The starting design is a 67-residue minibinder that lays two helices against its target, a DnaA N-terminal domain-containing protein from Orientia tsutsugamushi.

Target sequence: MRYELCIATILNSYKLYHLMNQNKLLIAQRSIKKVVQQQISDEDYLSELSKELGSNSILFKVRKYILQHYKYEQVIDKIWFSELENVNEDNVNKKIFIKALTSFEDSYIKSNYKPILEHAFEAQGFSFELVKFIAS

Starting design: DKKAEKIMELIEDNEGAFKKLNQLYAALEQADDSDKDAKKIYEDEIDKILDRIEKNQEEIIEILKND

This is the structural model for those sequences.
Amino acid sequence: MRYELCIATILNSYKLYHLMNQNKLLIAQRSIKKVVQQQISDEDYLSELSKELGSNSILFKVRKYILQHYKYEQVIDKIWFSELENVNEDNVNKKIFIKALTSFEDSYIKSNYKPILEHAFEAQGFSFELVKFIAS
Amino acid sequence: DKKAEKIMELIEDNEGAFKKLNQLYAALEQADDSDKDAKKIYEDEIDKILDRIEKNQEEIIEILKND
């Protein structure tokens, strides 16, 4: 029997219940302003991204395109696109293979962001494929 | 056992969802109250992720009831 699995299920349910209640409370009671995370200009953000990925990186060009042509902010890029990894480039067939960090990210991106990624890759002359996450 | 594997899959999915919710809640707390478009985006994503977590939780409970 897997007592650890049952315990993890109970703990996960408790965490989810608190998050659901906190979300509804936060939406209703947004009166506390918090200092902190500095917002930088899109130019500075893209400059830092270019240094990190390389200005010729297809992922840099795709993420730049999305930031410039869609209403999504730096936060959306950081949450959903920043953990994508280029794992293979097929330059003969103009196809880029990318991998999400987690199975949740893979599934969520496929359901919610696939057309946007397809359009952004096509603008760079490529198609893409999200490869399955394989645990080692 | 297939039931145990499915439950672990749902738990792992919820753990990934939980991490993204934490990021979205932080973004919502930082967002300027006057920037209603940004807040709407974060709130809509939070709602989608919560719906998925609720469905995962219901499925875990259903599997455990049929044990």

Binder Ala17, Lys20, Ile49 and Arg52 gather around target Phe104, while binder Glu45 hydrogen-bonds to target Trp80, Tyr108 and Tyr113. Other contacts reach the target's N-terminal stretch. All structures and binding effects here are computed predictions, not experimental findings. Each trial makes substitutions in the best binder so far, called the parent, and is compared with it.

## Trial 1: positions 20 and 25

What follows from changing lysine 20 to arginine and tyrosine 25 to arginine? Predicted affinity is lower, so the parent stays. Arg20 keeps the salt bridges to target Glu83 and Glu105 but loses lysine's hydrogen bond to the backbone of target Ile79. Arg25 only grazes target Asn23, whereas tyrosine hydrogen-bonded to it and also packed against target Leu26. The binder shifts, and either loss could be responsible.

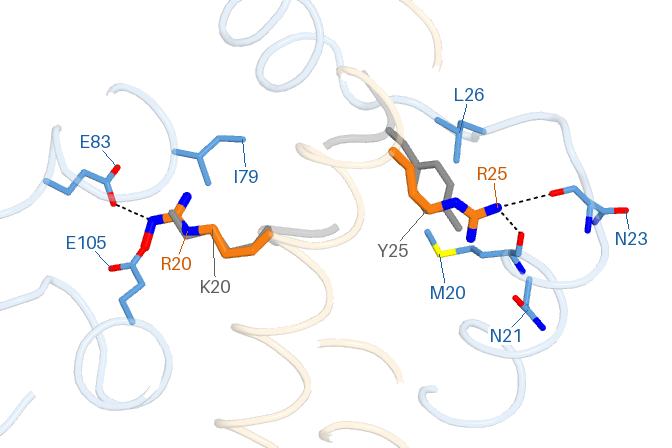
Lysine 20 to arginine and tyrosine 25 to arginine, with old side chains gray, new ones orange, and target residues including Asn23, Ile79, Glu83 and Glu105 blue. Dashes in these pictures mark polar contacts in a single prediction; the text counts only contacts that most of the models share.

## Trial 2: position 45

How does glutamate 45 to glutamine fare? It is predicted to be beneficial and is carried forward. The amide keeps the hydrogen bonds to target Trp80 and Tyr113 but gives up contact with target Tyr108. A neutral group may be easier to bury among aromatic rings, though the contacts alone do not explain the gain.

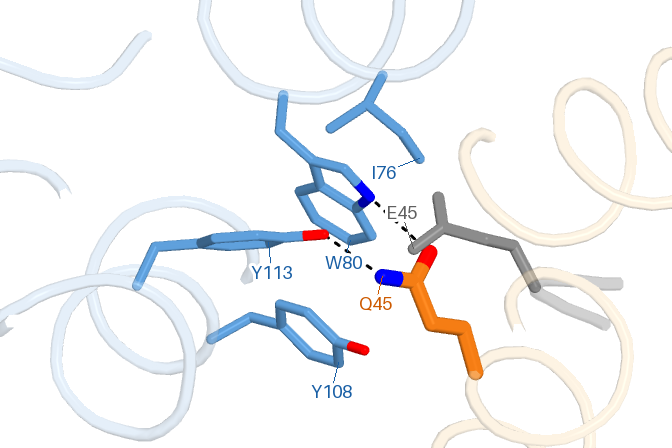
Glutamate 45 to glutamine, beside target Trp80, Tyr108 and Tyr113.

## Trial 3: position 64

What does leucine 64 to isoleucine do? Predicted affinity is about the same, and the parent is retained. Leucine had no stable partner, while isoleucine rests against target Thr9. This contact near the binder's end apparently adds little.

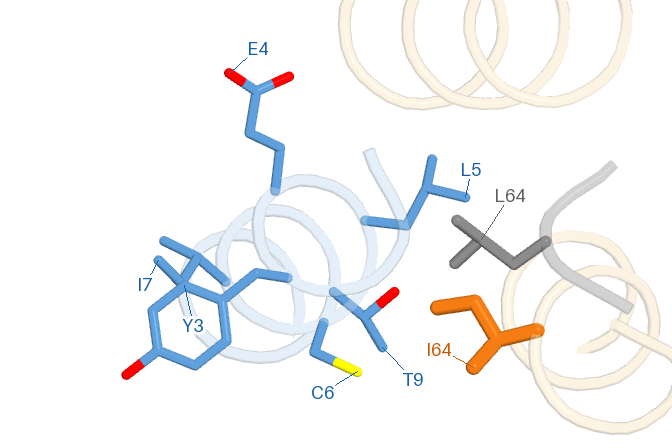
Leucine 64 to isoleucine, near target Leu5, Ile7 and Thr9.

## Trial 4: position 49

What is the effect of isoleucine 49 to valine? The variant is a poorer predicted binder and is dropped. Isoleucine reaches target Trp80, Phe104 and Tyr108, but valine, one carbon smaller, reaches only Phe104. It probably leaves this aromatic pocket underfilled.

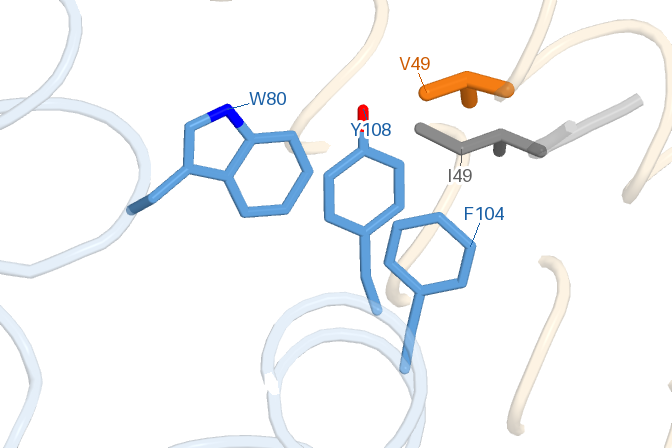
Isoleucine 49 to valine, with target Trp80, Phe104 and Tyr108.

## Trial 5: positions 18 and 19

What happens with phenylalanine 18 to threonine plus lysine 19 to valine? The pair gives a better predicted binder, which becomes the parent. Phenylalanine lay against target Lys15 and lysine formed a salt bridge with target Glu83; neither replacement makes a lasting contact. However, the binder shifts, bringing its Gln23 against target Val35 and letting its Gln30 pack on target Val36 and hydrogen-bond to that backbone. The new seating may outweigh the losses, but neither substitution can be credited alone.

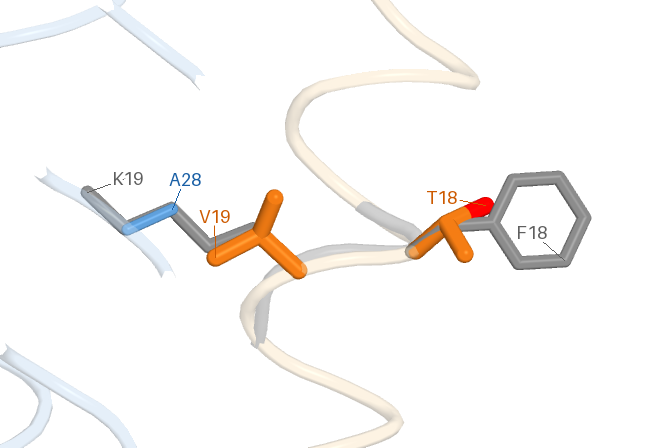
Phenylalanine 18 to threonine and lysine 19 to valine near target Ala28, with the old binder laid onto the new pose.

## Trial 6: position 17

How does the design respond to alanine 17 to aspartate? The substitution is predicted to be strongly deleterious and is not kept. Alanine's methyl group sits against target Phe104, and with aspartate the binder cannot be placed reliably. A larger, charged group plausibly fits badly against that nonpolar ring.

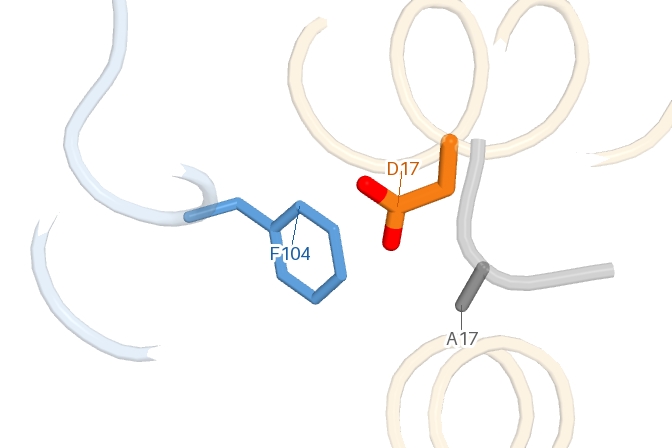
Alanine 17 to aspartate, beside target Phe104.

## Trial 7: position 49

What comes of isoleucine 49 to serine? Predicted affinity is much lower, and the parent stands. Isoleucine packs against target Trp80 and Phe104 in this parent, whereas serine merely brushes target Phe104 and Tyr108 in a shifted pose. Smaller and more polar than valine, serine likely sacrifices even more hydrophobic packing.

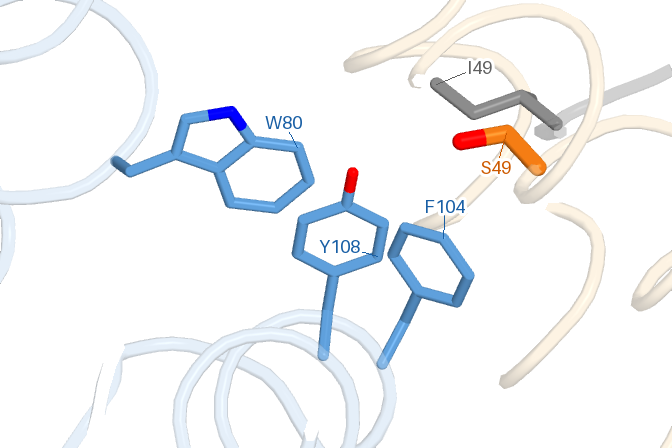
Isoleucine 49 to serine, with target Trp80, Phe104 and Tyr108.

## Trial 8: position 16

Where does glycine 16 to isoleucine lead? It is predicted to be deleterious, so glycine stays. Glycine hardly meets target Phe104, while isoleucine packs against both it and target Thr102. Yet the binder moves, breaking the salt bridge from its Lys20 to target Glu83 and the hydrogen bond from its Gln30 to target Val36. The added bulk seems to disturb more than it contributes.

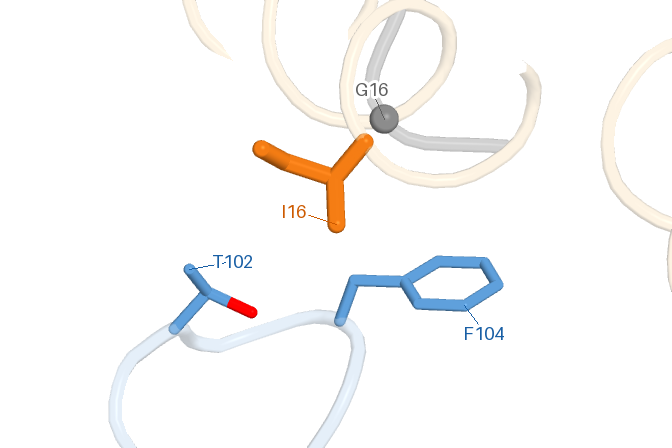
Glycine 16 to isoleucine, beside target Thr102 and Phe104.

## Trial 9: position 30

How does glutamine 30 to phenylalanine compare with the parent? It is predicted to be neutral and is not adopted. The ring still packs against target Val36 but cannot hydrogen-bond to its backbone. Nonpolar packing, including a contact gained between binder Ile49 and target Tyr108, may compensate.

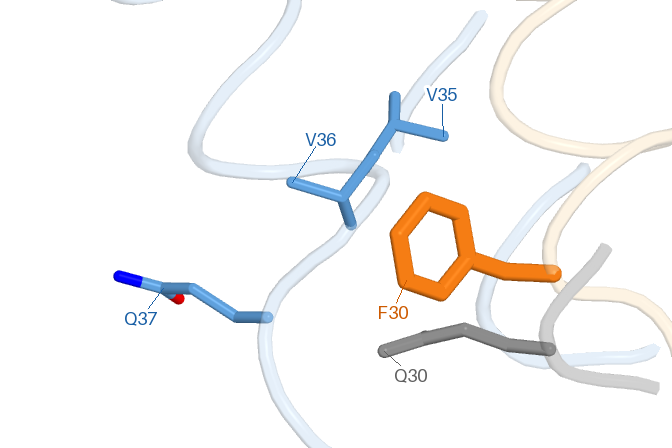
Glutamine 30 to phenylalanine, near target Val35, Val36 and Gln37.

## Trial 10: position 45

What does the reversal, glutamine 45 to glutamate, do now? Predicted affinity is essentially unchanged, and glutamine remains. Glutamate keeps the bonds to target Trp80 and Tyr113 and regains its bond and packing with target Tyr108 as the pose shifts. Glutamine's earlier advantage may therefore depend on the surrounding design, which has since changed at positions 18 and 19.

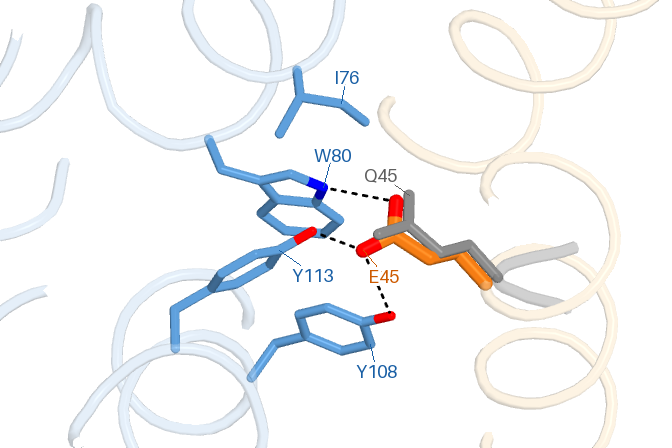
Glutamine 45 to glutamate, with target Trp80, Tyr108 and Tyr113.

## Trial 11: positions 12 and 17

What results from glutamate 12 to serine with alanine 17 to valine? This is a far poorer predicted binder and is discarded. In the parent, glutamate only skims target Ser103 while alanine packs against target Phe104; the variant has no dependable pose. Crowding by the branched valine is a reasonable suspicion given trial 6, but serine's part is not separated.

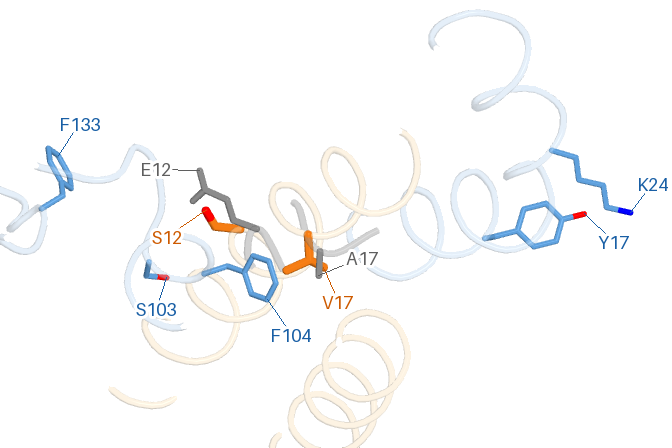
Glutamate 12 to serine and alanine 17 to valine, with target residues including Ser103 and Phe104.

## Trial 12: positions 16 and 27

How do glycine 16 to asparagine and alanine 27 to glutamine fare together? They are predicted to be strongly deleterious, leaving the parent in place. Both original residues made only glancing contact; now Asn16 packs against target Thr102 and Phe104, and Gln27 against target Val75. The binder shifts, its Gln23 leaving target Val35 and its Gln30 losing the bond to target Val36. Extra bulk at either site may unseat the helix.

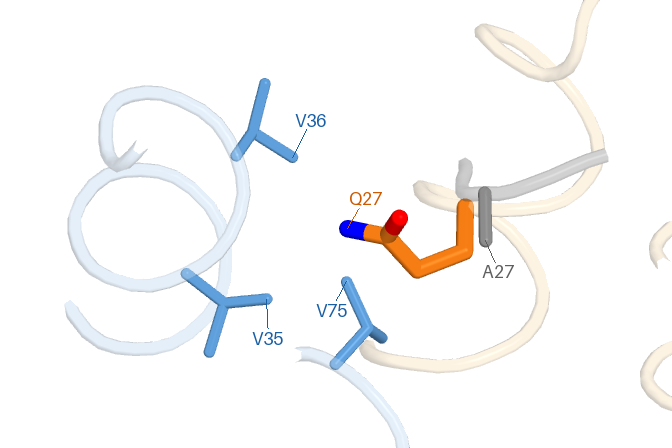
Alanine 27 to glutamine, near target Val35, Val36 and Val75.

## Trial 13: position 52

What is the effect of arginine 52 to histidine? Predicted affinity is higher, and this variant becomes the parent. Histidine stays against target Phe104 but lacks arginine's hydrogen bond to target Ser107. In the adjusted pose, binder Asp13 hydrogen-bonds to target Ser103 and the Phe104 backbone, and binder Glu15 forms a salt bridge with target Lys24. The compact ring may help indirectly, by letting the other helix settle into these contacts.

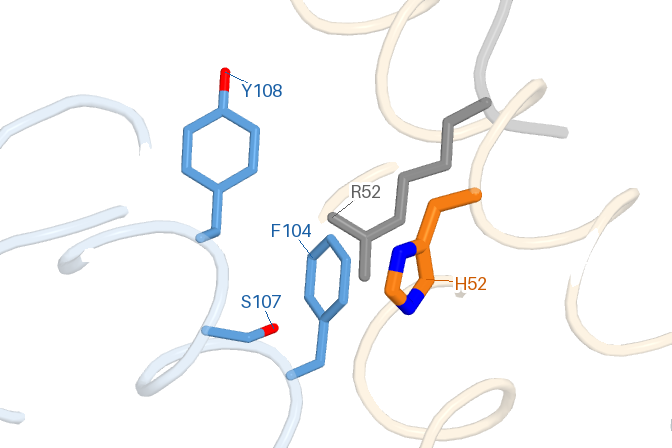
Arginine 52 to histidine, beside target Phe104, Ser107 and Tyr108.

## Trial 14: positions 22 and 49

What follows from asparagine 22 to glutamine and isoleucine 49 to tryptophan? Predicted affinity is far lower, so neither is kept. Asparagine lay against target Ile32, and isoleucine against target Trp80, Phe104 and Tyr108. No trustworthy pose emerges for the variant. Tryptophan may overfill the pocket, although glutamine could also contribute.

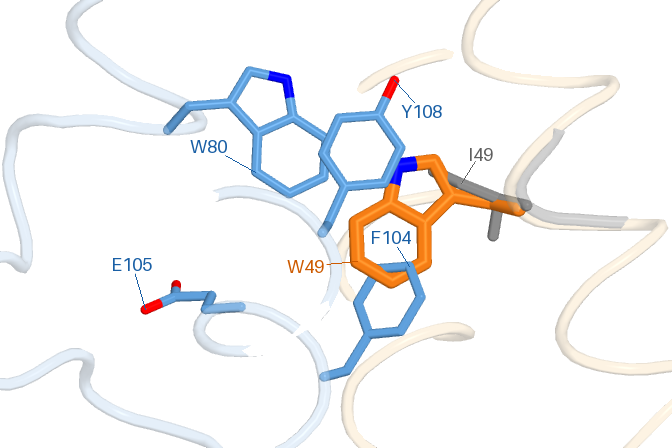
Isoleucine 49 to tryptophan near target Trp80, Phe104 and Tyr108, with the variant laid onto the earlier design's pose.

## Trial 15: positions 12 and 45

What happens when glutamate 12 to glutamine accompanies glutamine 45 to phenylalanine? The result is a much poorer predicted binder, and the parent holds. The binder adopts a different pose, in which its previously unengaged position 12 meets target Ala135. Binder Phe45 packs against target Ile76, Ile79, Trp80 and Tyr108, but cannot make glutamine's hydrogen bonds to target Trp80 and Tyr113. Packing may be no substitute for those bonds, though the pair leaves the cause open.

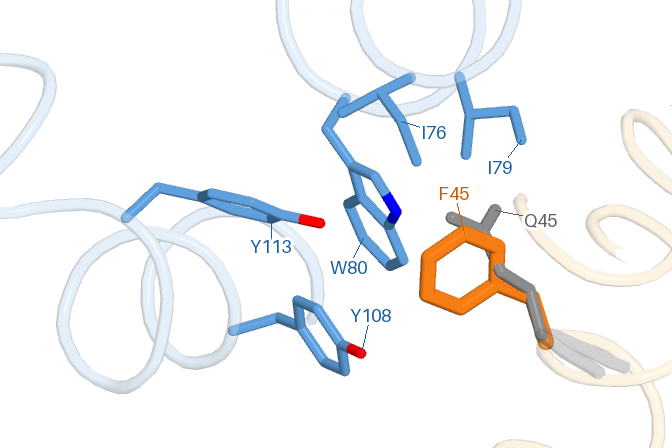
Glutamine 45 to phenylalanine near target Ile76, Ile79, Trp80, Tyr108 and Tyr113, with the old binder laid onto the new pose.

## Trial 16: positions 17 and 45

What about alanine 17 to leucine with glutamine 45 to alanine? The combination is predicted to be strongly deleterious and is set aside. Leucine still contacts target Phe104, but the binder sits in a different pose. Its Ala45 loses the hydrogen bonds to target Trp80 and Tyr113 and scarcely reaches target Trp80 and Tyr108. Crowding at 17, missing bonds at 45, or both could account for this.

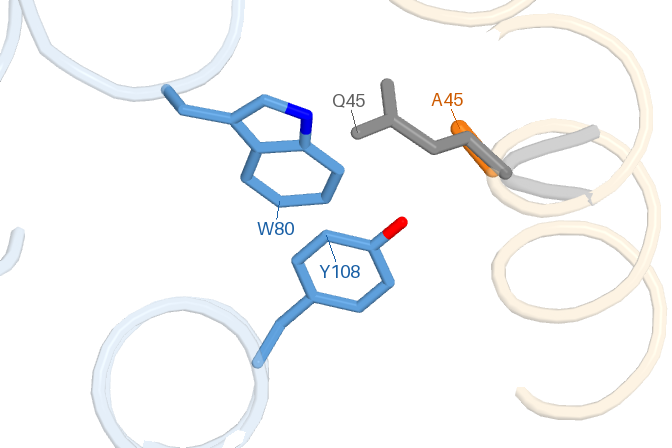
Glutamine 45 to alanine near target Trp80 and Tyr108, with the old binder laid onto the new pose.

## Trial 17: position 17

How does alanine 17 to arginine fare? Predicted affinity is much lower, and alanine stays. Arginine also packs against target Phe104, but the pose shifts and binder Asp13 loses its hydrogen bonds to target Ser103 and Phe104, along with its packing. Every replacement tried here is larger than alanine, suggesting that space is the shared problem.

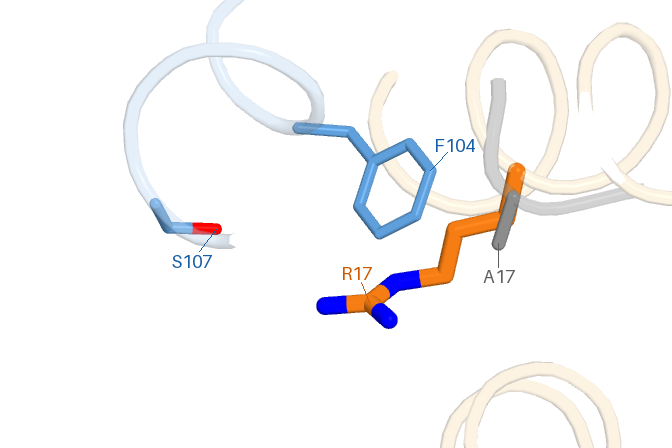
Alanine 17 to arginine, beside target Phe104 and Ser107.

## The resulting design

The best design comes from trial 13 and is a far better predicted binder than the start, with a confidently modelled interface. It carries phenylalanine 18 to threonine, lysine 19 to valine, glutamate 45 to glutamine and arginine 52 to histidine.

Final design: DKKAEKIMELIEDNEGATVKLNQLYAALEQADDSDKDAKKIYEDQIDKILDHIEKNQEEIIEILKND

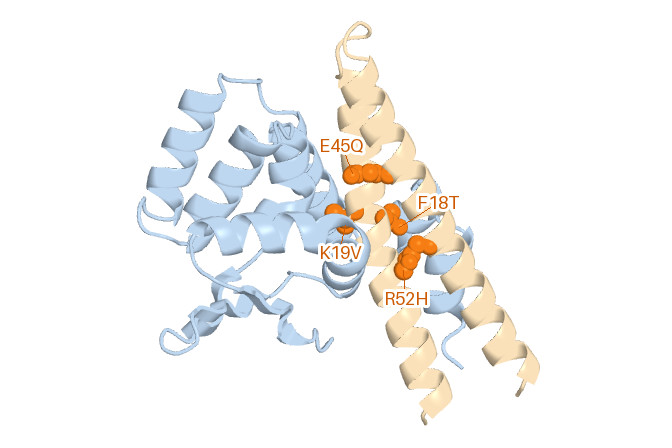
The whole final complex, with the target pale blue, the binder pale orange and side chains that differ from the start as orange spheres.

The predictions favor a close fit around the target's aromatic patch of Trp80, Phe104, Tyr108 and Tyr113. On the binder, that means a small alanine at 17, a medium-sized hydrophobic isoleucine at 49, and histidine over arginine at 52. Position 45 suits a hydrogen-bonding partner for target Trp80 and Tyr113, with glutamine matching or exceeding glutamate.

Around this core, the favored model has binder Lys20 bonding to target Ile79, Glu83 and Glu105, binder Asp13 to target Ser103 and Phe104, and binder Glu15 to target Lys24. Binder Thr18 and Val19 are favored as a pair, while positions 30 and 64 tolerate the substitutions tried.

The predictions argue against enlarging binder positions 16 and 17 or shrinking 49. Less certainly, because the evidence comes from paired substitutions, they also disfavor tryptophan at 49 and nonpolar side chains at 45. Throughout, they tend to favor side chains that let the whole binder sit well over those that merely add local contact.